Designing a minibinder for the putative regulatory protein tsl2331

The target is the bacterial putative regulatory protein tsl2331: MLNIGFGNYISPQRLLAIVSPDSAPIKRLILEAREHHHLIDATHGRRTRAVLVLDGEIIVLSALHPETLVARLSPPP

The starting binder is: SEEEEREIERIVQLFGRDPRAGLRLYSRRVRGEDQERARALFRLILRERAAGDSPEEIAEIGRAAMVVAEARARARARQ

Structure prediction before any mutation:
Amino acid sequence: MLNIGFGNYISPQRLLAIVSPDSAPIKRLILEAREHHHLIDATHGRRTRAVLVLDGEIIVLSALHPETLVARLSPPP
Amino acid sequence: SEEEEREIERIVQLFGRDPRAGLRLYSRRVRGEDQERARALFRLILRERAAGDSPEEIAEIGRAAMVVAEARARARARQ
């Protein structure tokens, strides 16, 4: 399981991409996910720093930096 | 390695110009256990192209997907 902050976890097997919230394509993805109730906000009110794109059109918002999440995907032994 | 990084960058740029070709190279890197992720990525890219995303925006999605794929590959190599 991948820790995405505040005691929230996702399956890394479902993770497609980790993107910046400021990129143009991700703004559309977030809007559509919200409209279809596929948006999970795991920021706990903090600034969104990473957008996790999962399969099934699910979008998860995290307050962790993309670099932190990438490091957790490949932790040291 | 520097050669590996150049290859990754080529795949990323290919996503923007020729998404089918980019996905083909991505699929080779993620191996069999990640085939469902490759299919899901292909569906995402097709949807974003239909929504009018530019080649550069598609390449950004490809880059983000390659970062995840490489992190997972490194984790597998350590086992």
């Amino acid at each position: 399981m991948l820790n995405i902050g505040f005691g929230n976890y996702i399956s890394p097997q479902r993770l497609l991409a980790i993107v910046s919230p400021d990129s143009a394509p991700i703004k559309r993805l977030i809007l559509e996910a919200r409209e279809h109730h596929h948006l999970i906000d795991a920021t706990h009110g903090r600034r969104t720093r990473a957008v996790l794109v999962l399969d099934g059109e699910i979008i998860v918002l995290s307050a962790l930096h993309p670099e932190t999440l990438v490091a957790r995907l490949s932790p040291p032994p | 390695s520097e050669e590996e990084e150049r290859e990754i960058e080529r795949i990323v740029q290919l996503f923007g110009r020729d998404p089918r070709a980019g996905l083909r190279l991505y699929s080779r890197r993620v191996r069999g256990e990640d085939q469902e992720r490759a299919r899901a990525l292909f569906r995402l890219i097709l949807r974003e192209r239909a929504a009018g995303d530019s080649p550069e925006e598609i390449a950004e999605i490809g880059r983000a997907a390659m970062v995840v794929a490489e992190a997972r590959a490194r984790a597998r190599a350590r086992q």

All structures and binding changes here are computational predictions, not measurements.

Problem: The binder's Val68 rests against the target's Leu15, Ala17, Ile18 and Leu73. What follows from changing valine 68 to tyrosine?

Solution: Predicted affinity decreases sharply. The model cannot place the mutant reliably, probably because this hydrophobic pocket is too small for an aromatic ring.

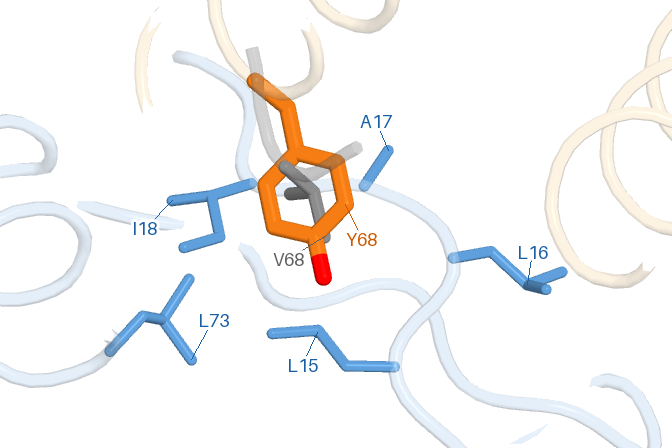
Valine 68 (gray) to tyrosine (orange), with target Leu15, Leu16, Ala17, Ile18 and Leu73 in blue. Only one of the repeated predictions is pictured each time, with dashes for its possible hydrogen bonds; the text follows the consensus of the predictions, so the two can differ.

Problem: Glu5, in the binder's first helix, makes no lasting contact with the target. Does changing glutamate 5 to arginine matter?

Solution: The ranking is essentially unchanged. Arginine also stays clear, presumably too distant for the reversed charge to count.

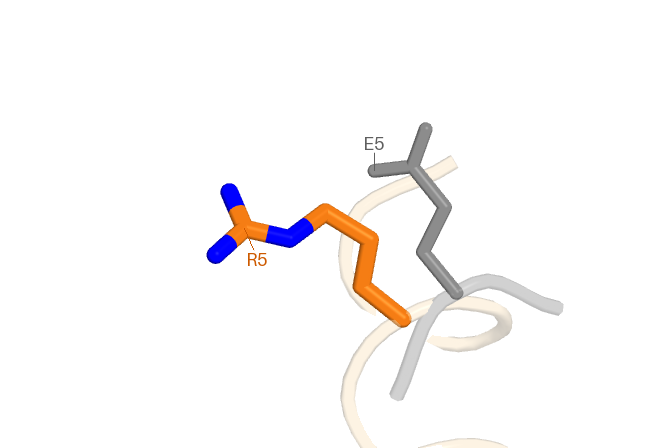
Glutamate 5 to arginine, with no target residue nearby.

Problem: Binder Glu48, in helix 3, touches target Leu29 near Glu32. Binder Arg78, in helix 4, hydrogen-bonds to target Ser74 and Pro75 and touches Pro77. What if we change glutamate 48 to arginine and arginine 78 to glutamine?

Solution: This mutant ranks far higher and becomes the working design. Arg48 still touches target Leu29 and forms a salt bridge with Glu32, despite the target's nearby Arg28, while Gln78 only grazes its old partners. Binder Ile61 and Arg72 gain contacts with target Ile26 and Pro12, respectively. Turning repulsion into attraction plausibly helps, though the two replacements are not tested separately.

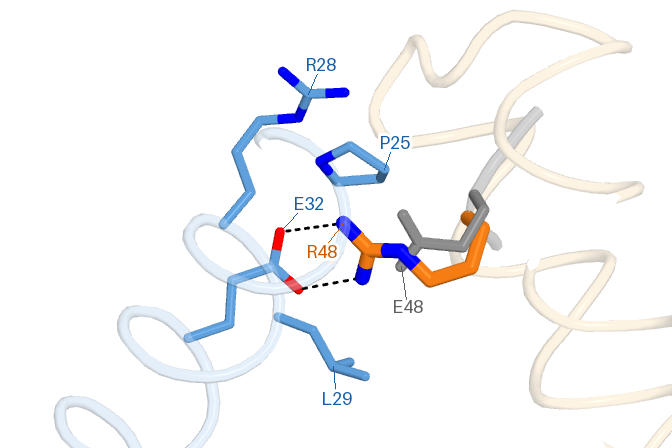
Glutamate 48 to arginine, with target Arg28, Leu29 and Glu32.

Problem: Binder Glu57, in helix 4, touches target Pro25 and pairs with Arg28. How does glutamate 57 to valine fare?

Solution: It comes out level in the prediction and is not kept. Valine retains the proline contact without the salt bridge, suggesting that this bridge is dispensable.

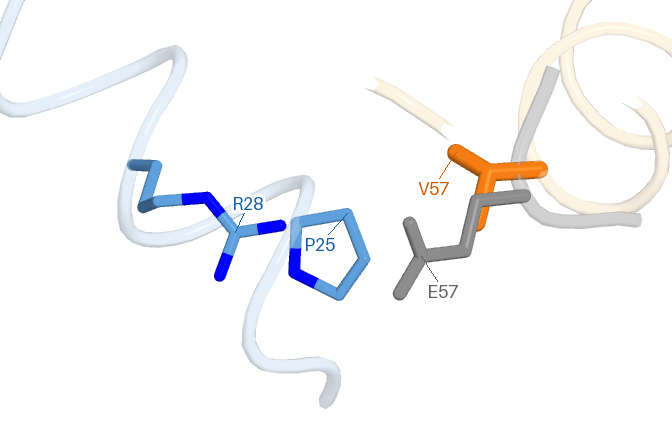
Glutamate 57 to valine, with target Pro25 and Arg28.

Problem: Binder Arg48 lies against target Leu29 and pairs with Glu32. What happens on changing arginine 48 to lysine?

Solution: The predicted effect is strongly negative. Lysine loses both contacts yet remains near the target's positive Arg28. Arginine's longer reach and broad charged tip seem to matter, beyond charge alone.

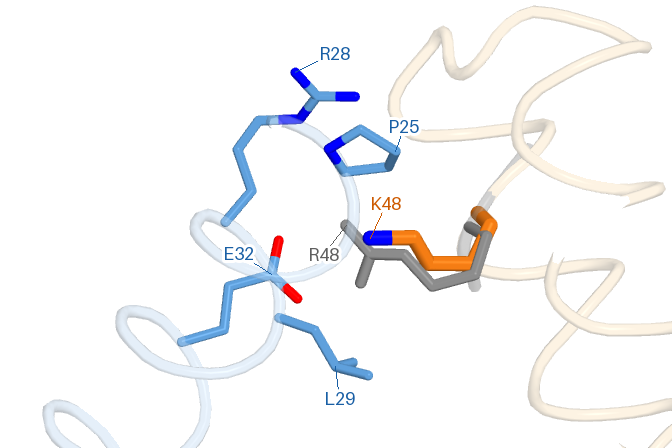
Arginine 48 to lysine, with target Arg28, Leu29 and Glu32.

Problem: Binder Leu41 and Ala65 both brush target Leu16, and Ala65 also skims Ala17. What about leucine 41 to phenylalanine with alanine 65 to serine?

Solution: Predicted affinity holds steady, and the working design stays. Phe41 remains marginal, while Ser65 and binder Arg37 gain hydrogen bonds to the target backbone at Leu16 and Pro12, respectively. These may merely repay the cost of displacing water.

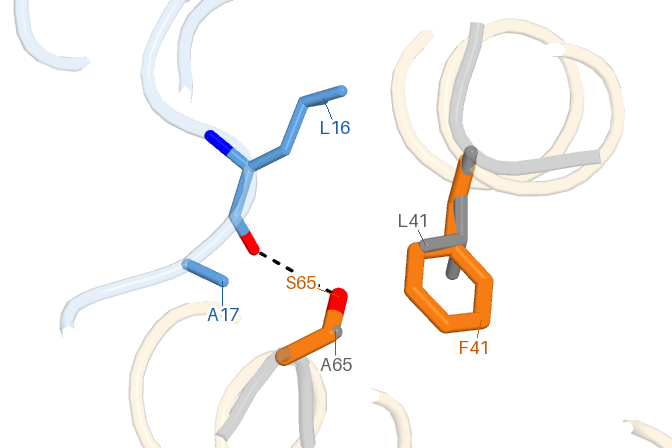
Leucine 41 to phenylalanine and alanine 65 to serine, with target Leu16 and Ala17.

Problem: Binder Glu57 meets target Pro25 and Arg28, while binder Ala75 touches target Ser74. Where does glutamate 57 to arginine with alanine 75 to leucine rank?

Solution: It ranks far lower. Arg57 hydrogen-bonds to the target's Pro25 backbone but loses the salt bridge, and Leu75 shifts to target Pro75. Since valine at 57 is tolerated, repulsion from target Arg28 or bulk at 75 is a likelier cause than the missing bridge.

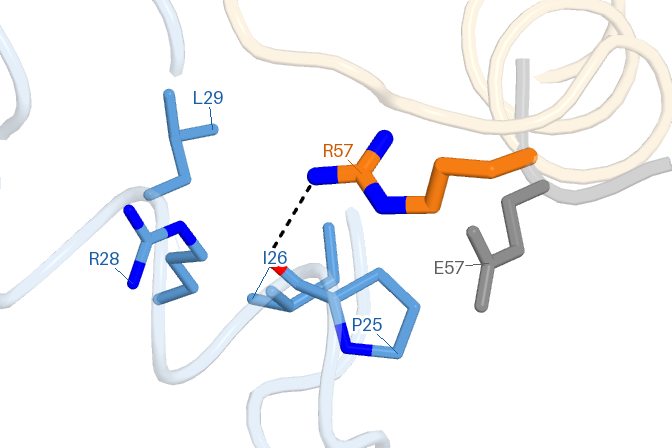
Glutamate 57 to arginine, with target Pro25, Ile26, Arg28 and Leu29.

Problem: Binder Arg37 hydrogen-bonds to the target's Leu15 backbone and touches Leu16, while binder Ile61 meets target Ile26. What comes of arginine 37 to leucine with isoleucine 61 to leucine?

Solution: The predicted effect is neutral, and neither is kept. Leu37 lies against target Gln13, Arg14 and Leu16, while Leu61 hardly reaches Ala17 and Val19. Gains and losses may cancel.

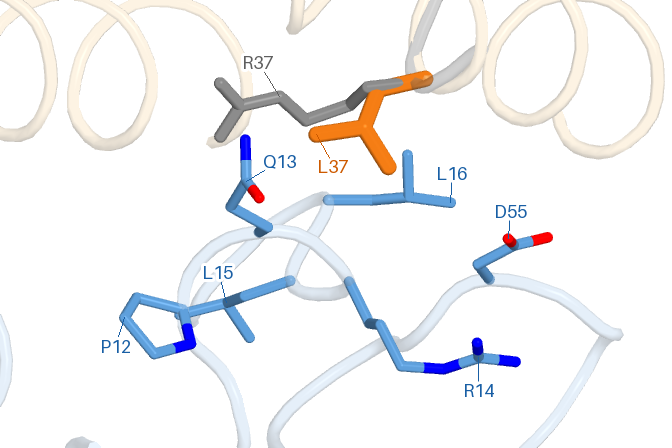
Arginine 37 to leucine, with target Gln13, Arg14, Leu15 and Leu16.

Problem: Binder Ala64, in helix 4, skims the target strand at Ala17, Ile18 and Val19. What does alanine 64 to leucine do?

Solution: By the model, this mutant is much less likely to bind. Leucine contacts target Val19, but binder Ile61 loses target Ile26. The larger side chain may wedge the helix away.

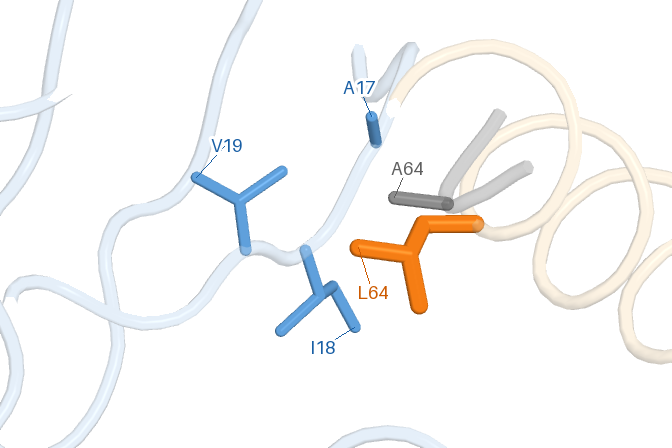
Alanine 64 to leucine, with target Ala17, Ile18 and Val19.

Problem: Against that same lightly touched strand, how does alanine 64 to isoleucine compare with the working design?

Solution: It falls far behind in the prediction, with no dependable binding arrangement. Two differently branched side chains now point to a shortage of room.

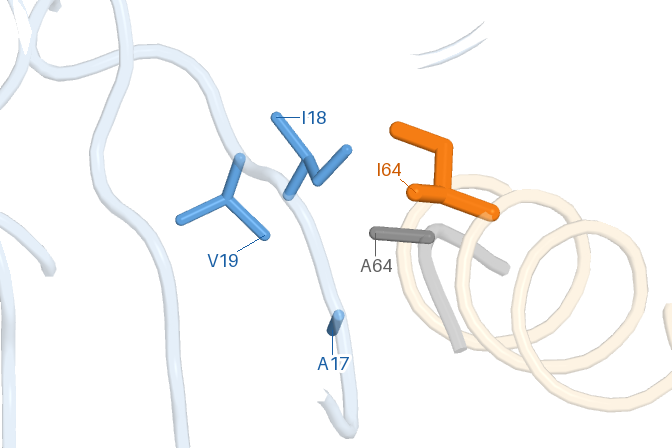
Alanine 64 to isoleucine, with target Ala17, Ile18 and Val19.

Problem: Asp53, in a binder loop, forms a salt bridge with target Arg28. What is the effect of aspartate 53 to isoleucine?

Solution: Predicted affinity decreases greatly. Isoleucine finds no stable partner, and binder Glu57 also loses its bridge to target Arg28. The aspartate probably anchors this part of the binder.

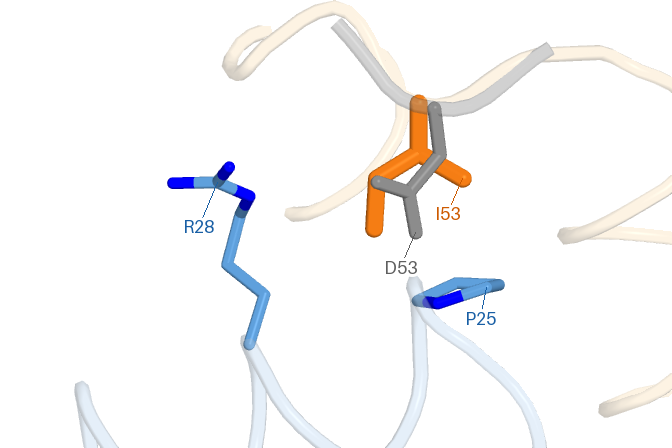
Aspartate 53 to isoleucine, with target Pro25 and Arg28.

Problem: Binder Met66, in helix 4, has no consistent target contact. Does methionine 66 to phenylalanine change anything?

Solution: The mutant ranks higher and becomes the working design. Phe66 also stays off the target, and binder Arg72 loses target Gln13, so the contacts do not explain the gain. Firmer packing within the binder is one possibility.

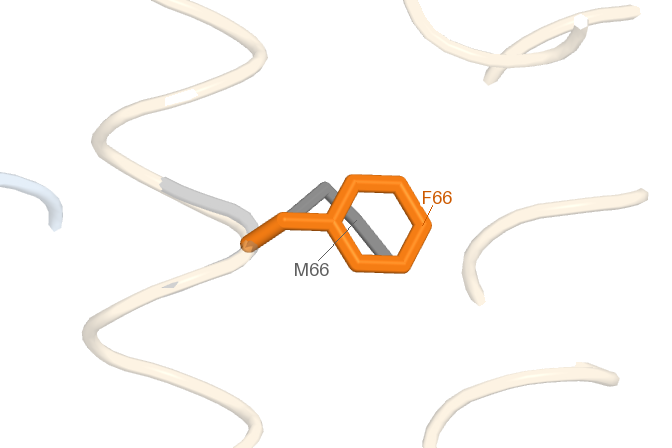
Methionine 66 to phenylalanine, with no target residue nearby.

Problem: Binder Glu57 still meets target Pro25 and Arg28, and binder Ala75 meets target Ser74. What about glutamate 57 to arginine with alanine 75 to glutamine?

Solution: The predicted effect is large and negative. Arg57 keeps only the proline contact, and Gln75 just grazes target Leu73, Ser74 and Pro75. Elsewhere, binder Arg43 gains a bridge to target Asp55, while binder Glu60 loses a hydrogen bond to target Ser23. Charge repulsion is again plausible, but position 75 also grows in both Arg57 mutants.

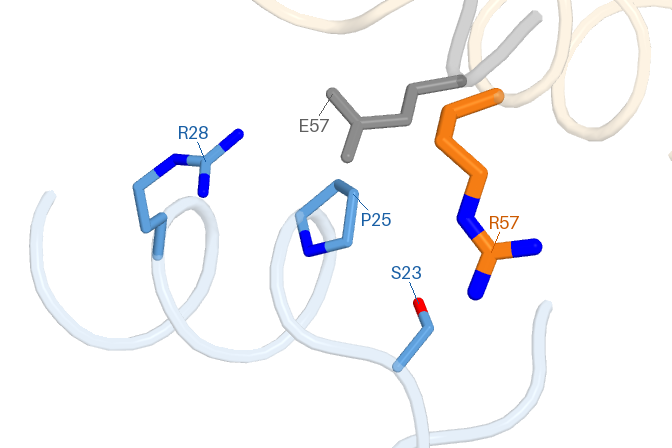
Glutamate 57 to arginine, with target Ser23, Pro25 and Arg28.

Problem: Binder Leu44, in helix 3, sits against the target's strand residues Leu16 and Val53. How does leucine 44 to aspartate fare?

Solution: Binding becomes far less likely by the model, which settles on no clear placement. Burying a charge against these hydrophobic residues is probably costly.

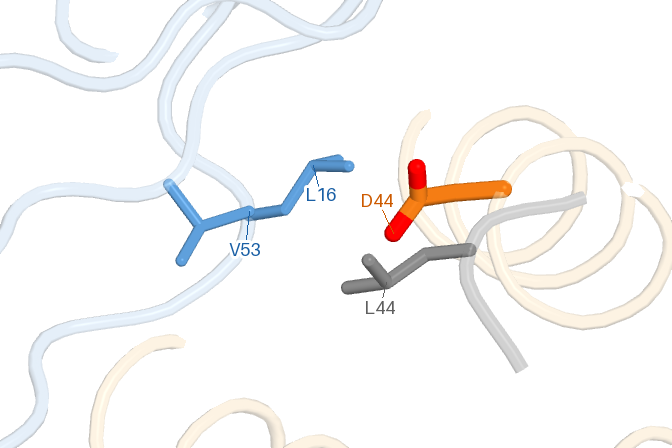
Leucine 44 to aspartate, with target Leu16 and Val53.

Problem: Binder Gly16, in helix 1, has no regular partner on the target. What follows from glycine 16 to alanine?

Solution: Predicted affinity increases, and the replacement joins the working design. Ala16 has no partner either, but binder Glu33 now touches target Gln13, and binder Arg37 replaces Arg72 in hydrogen-bonding to the target's Pro12 backbone. Alanine favors helices more than glycine does, so it may steady the fold.

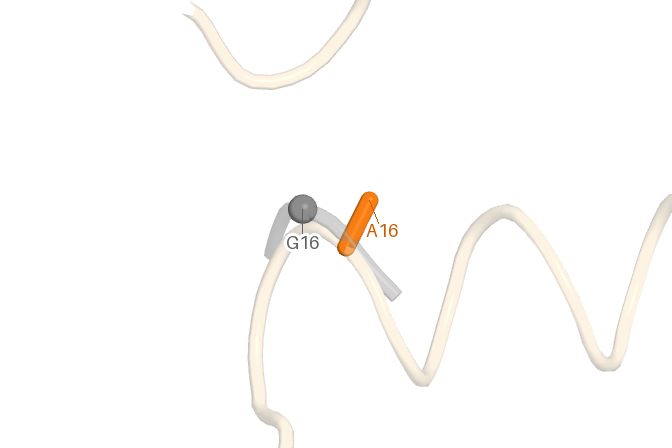
Glycine 16 to alanine, with no target residue nearby.

Problem: Binder Ala64 now lightly touches target Leu16 through Val19. What does alanine 64 to leucine do in this setting?

Solution: It again ranks far lower, this time without a reliable placement. The space apparently remains too tight.

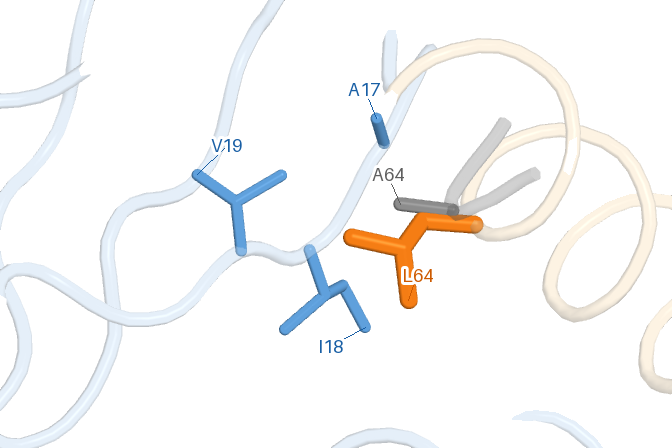
Alanine 64 to leucine, with target Ala17, Ile18 and Val19.

The best design carries glutamate 48 to arginine, arginine 78 to glutamine, methionine 66 to phenylalanine and glycine 16 to alanine. It ranks far above the start, with a confidently predicted interface.

Its sequence is: SEEEEREIERIVQLFARDPRAGLRLYSRRVRGEDQERARALFRLILRRRAAGDSPEEIAEIGRAAFVVAEARARARAQQ

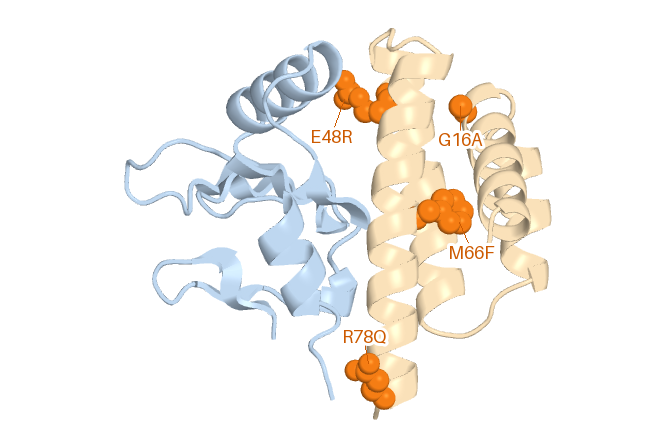
The final complex, with the target pale blue, the binder pale orange and the replaced side chains as orange spheres.

The predictions favor a binder whose third and fourth helices present a closely fitted hydrophobic center. Binder Val68 sits against target Leu15 through Ile18 and Leu73, and binder Leu44 against target Val53. The binder's Ala40, Ile61, Val67 and Ala71 extend this surface, while position 64 is best left small.

Around that center, the model prefers complementary charges: arginine at binder position 48 for target Glu32, and aspartate at 53 for target Arg28. Binder Arg43 and Arg47 also pair with target Asp55 and Glu57, though neither position is tested. Away from the interface, the binder's Phe66 and Ala16 are favored, perhaps for supporting the fold.

The predictions argue against bulk at binder positions 64 and 68, aspartate at 44, lysine at 48, isoleucine at 53, and arginine at 57 combined with a larger residue at 75.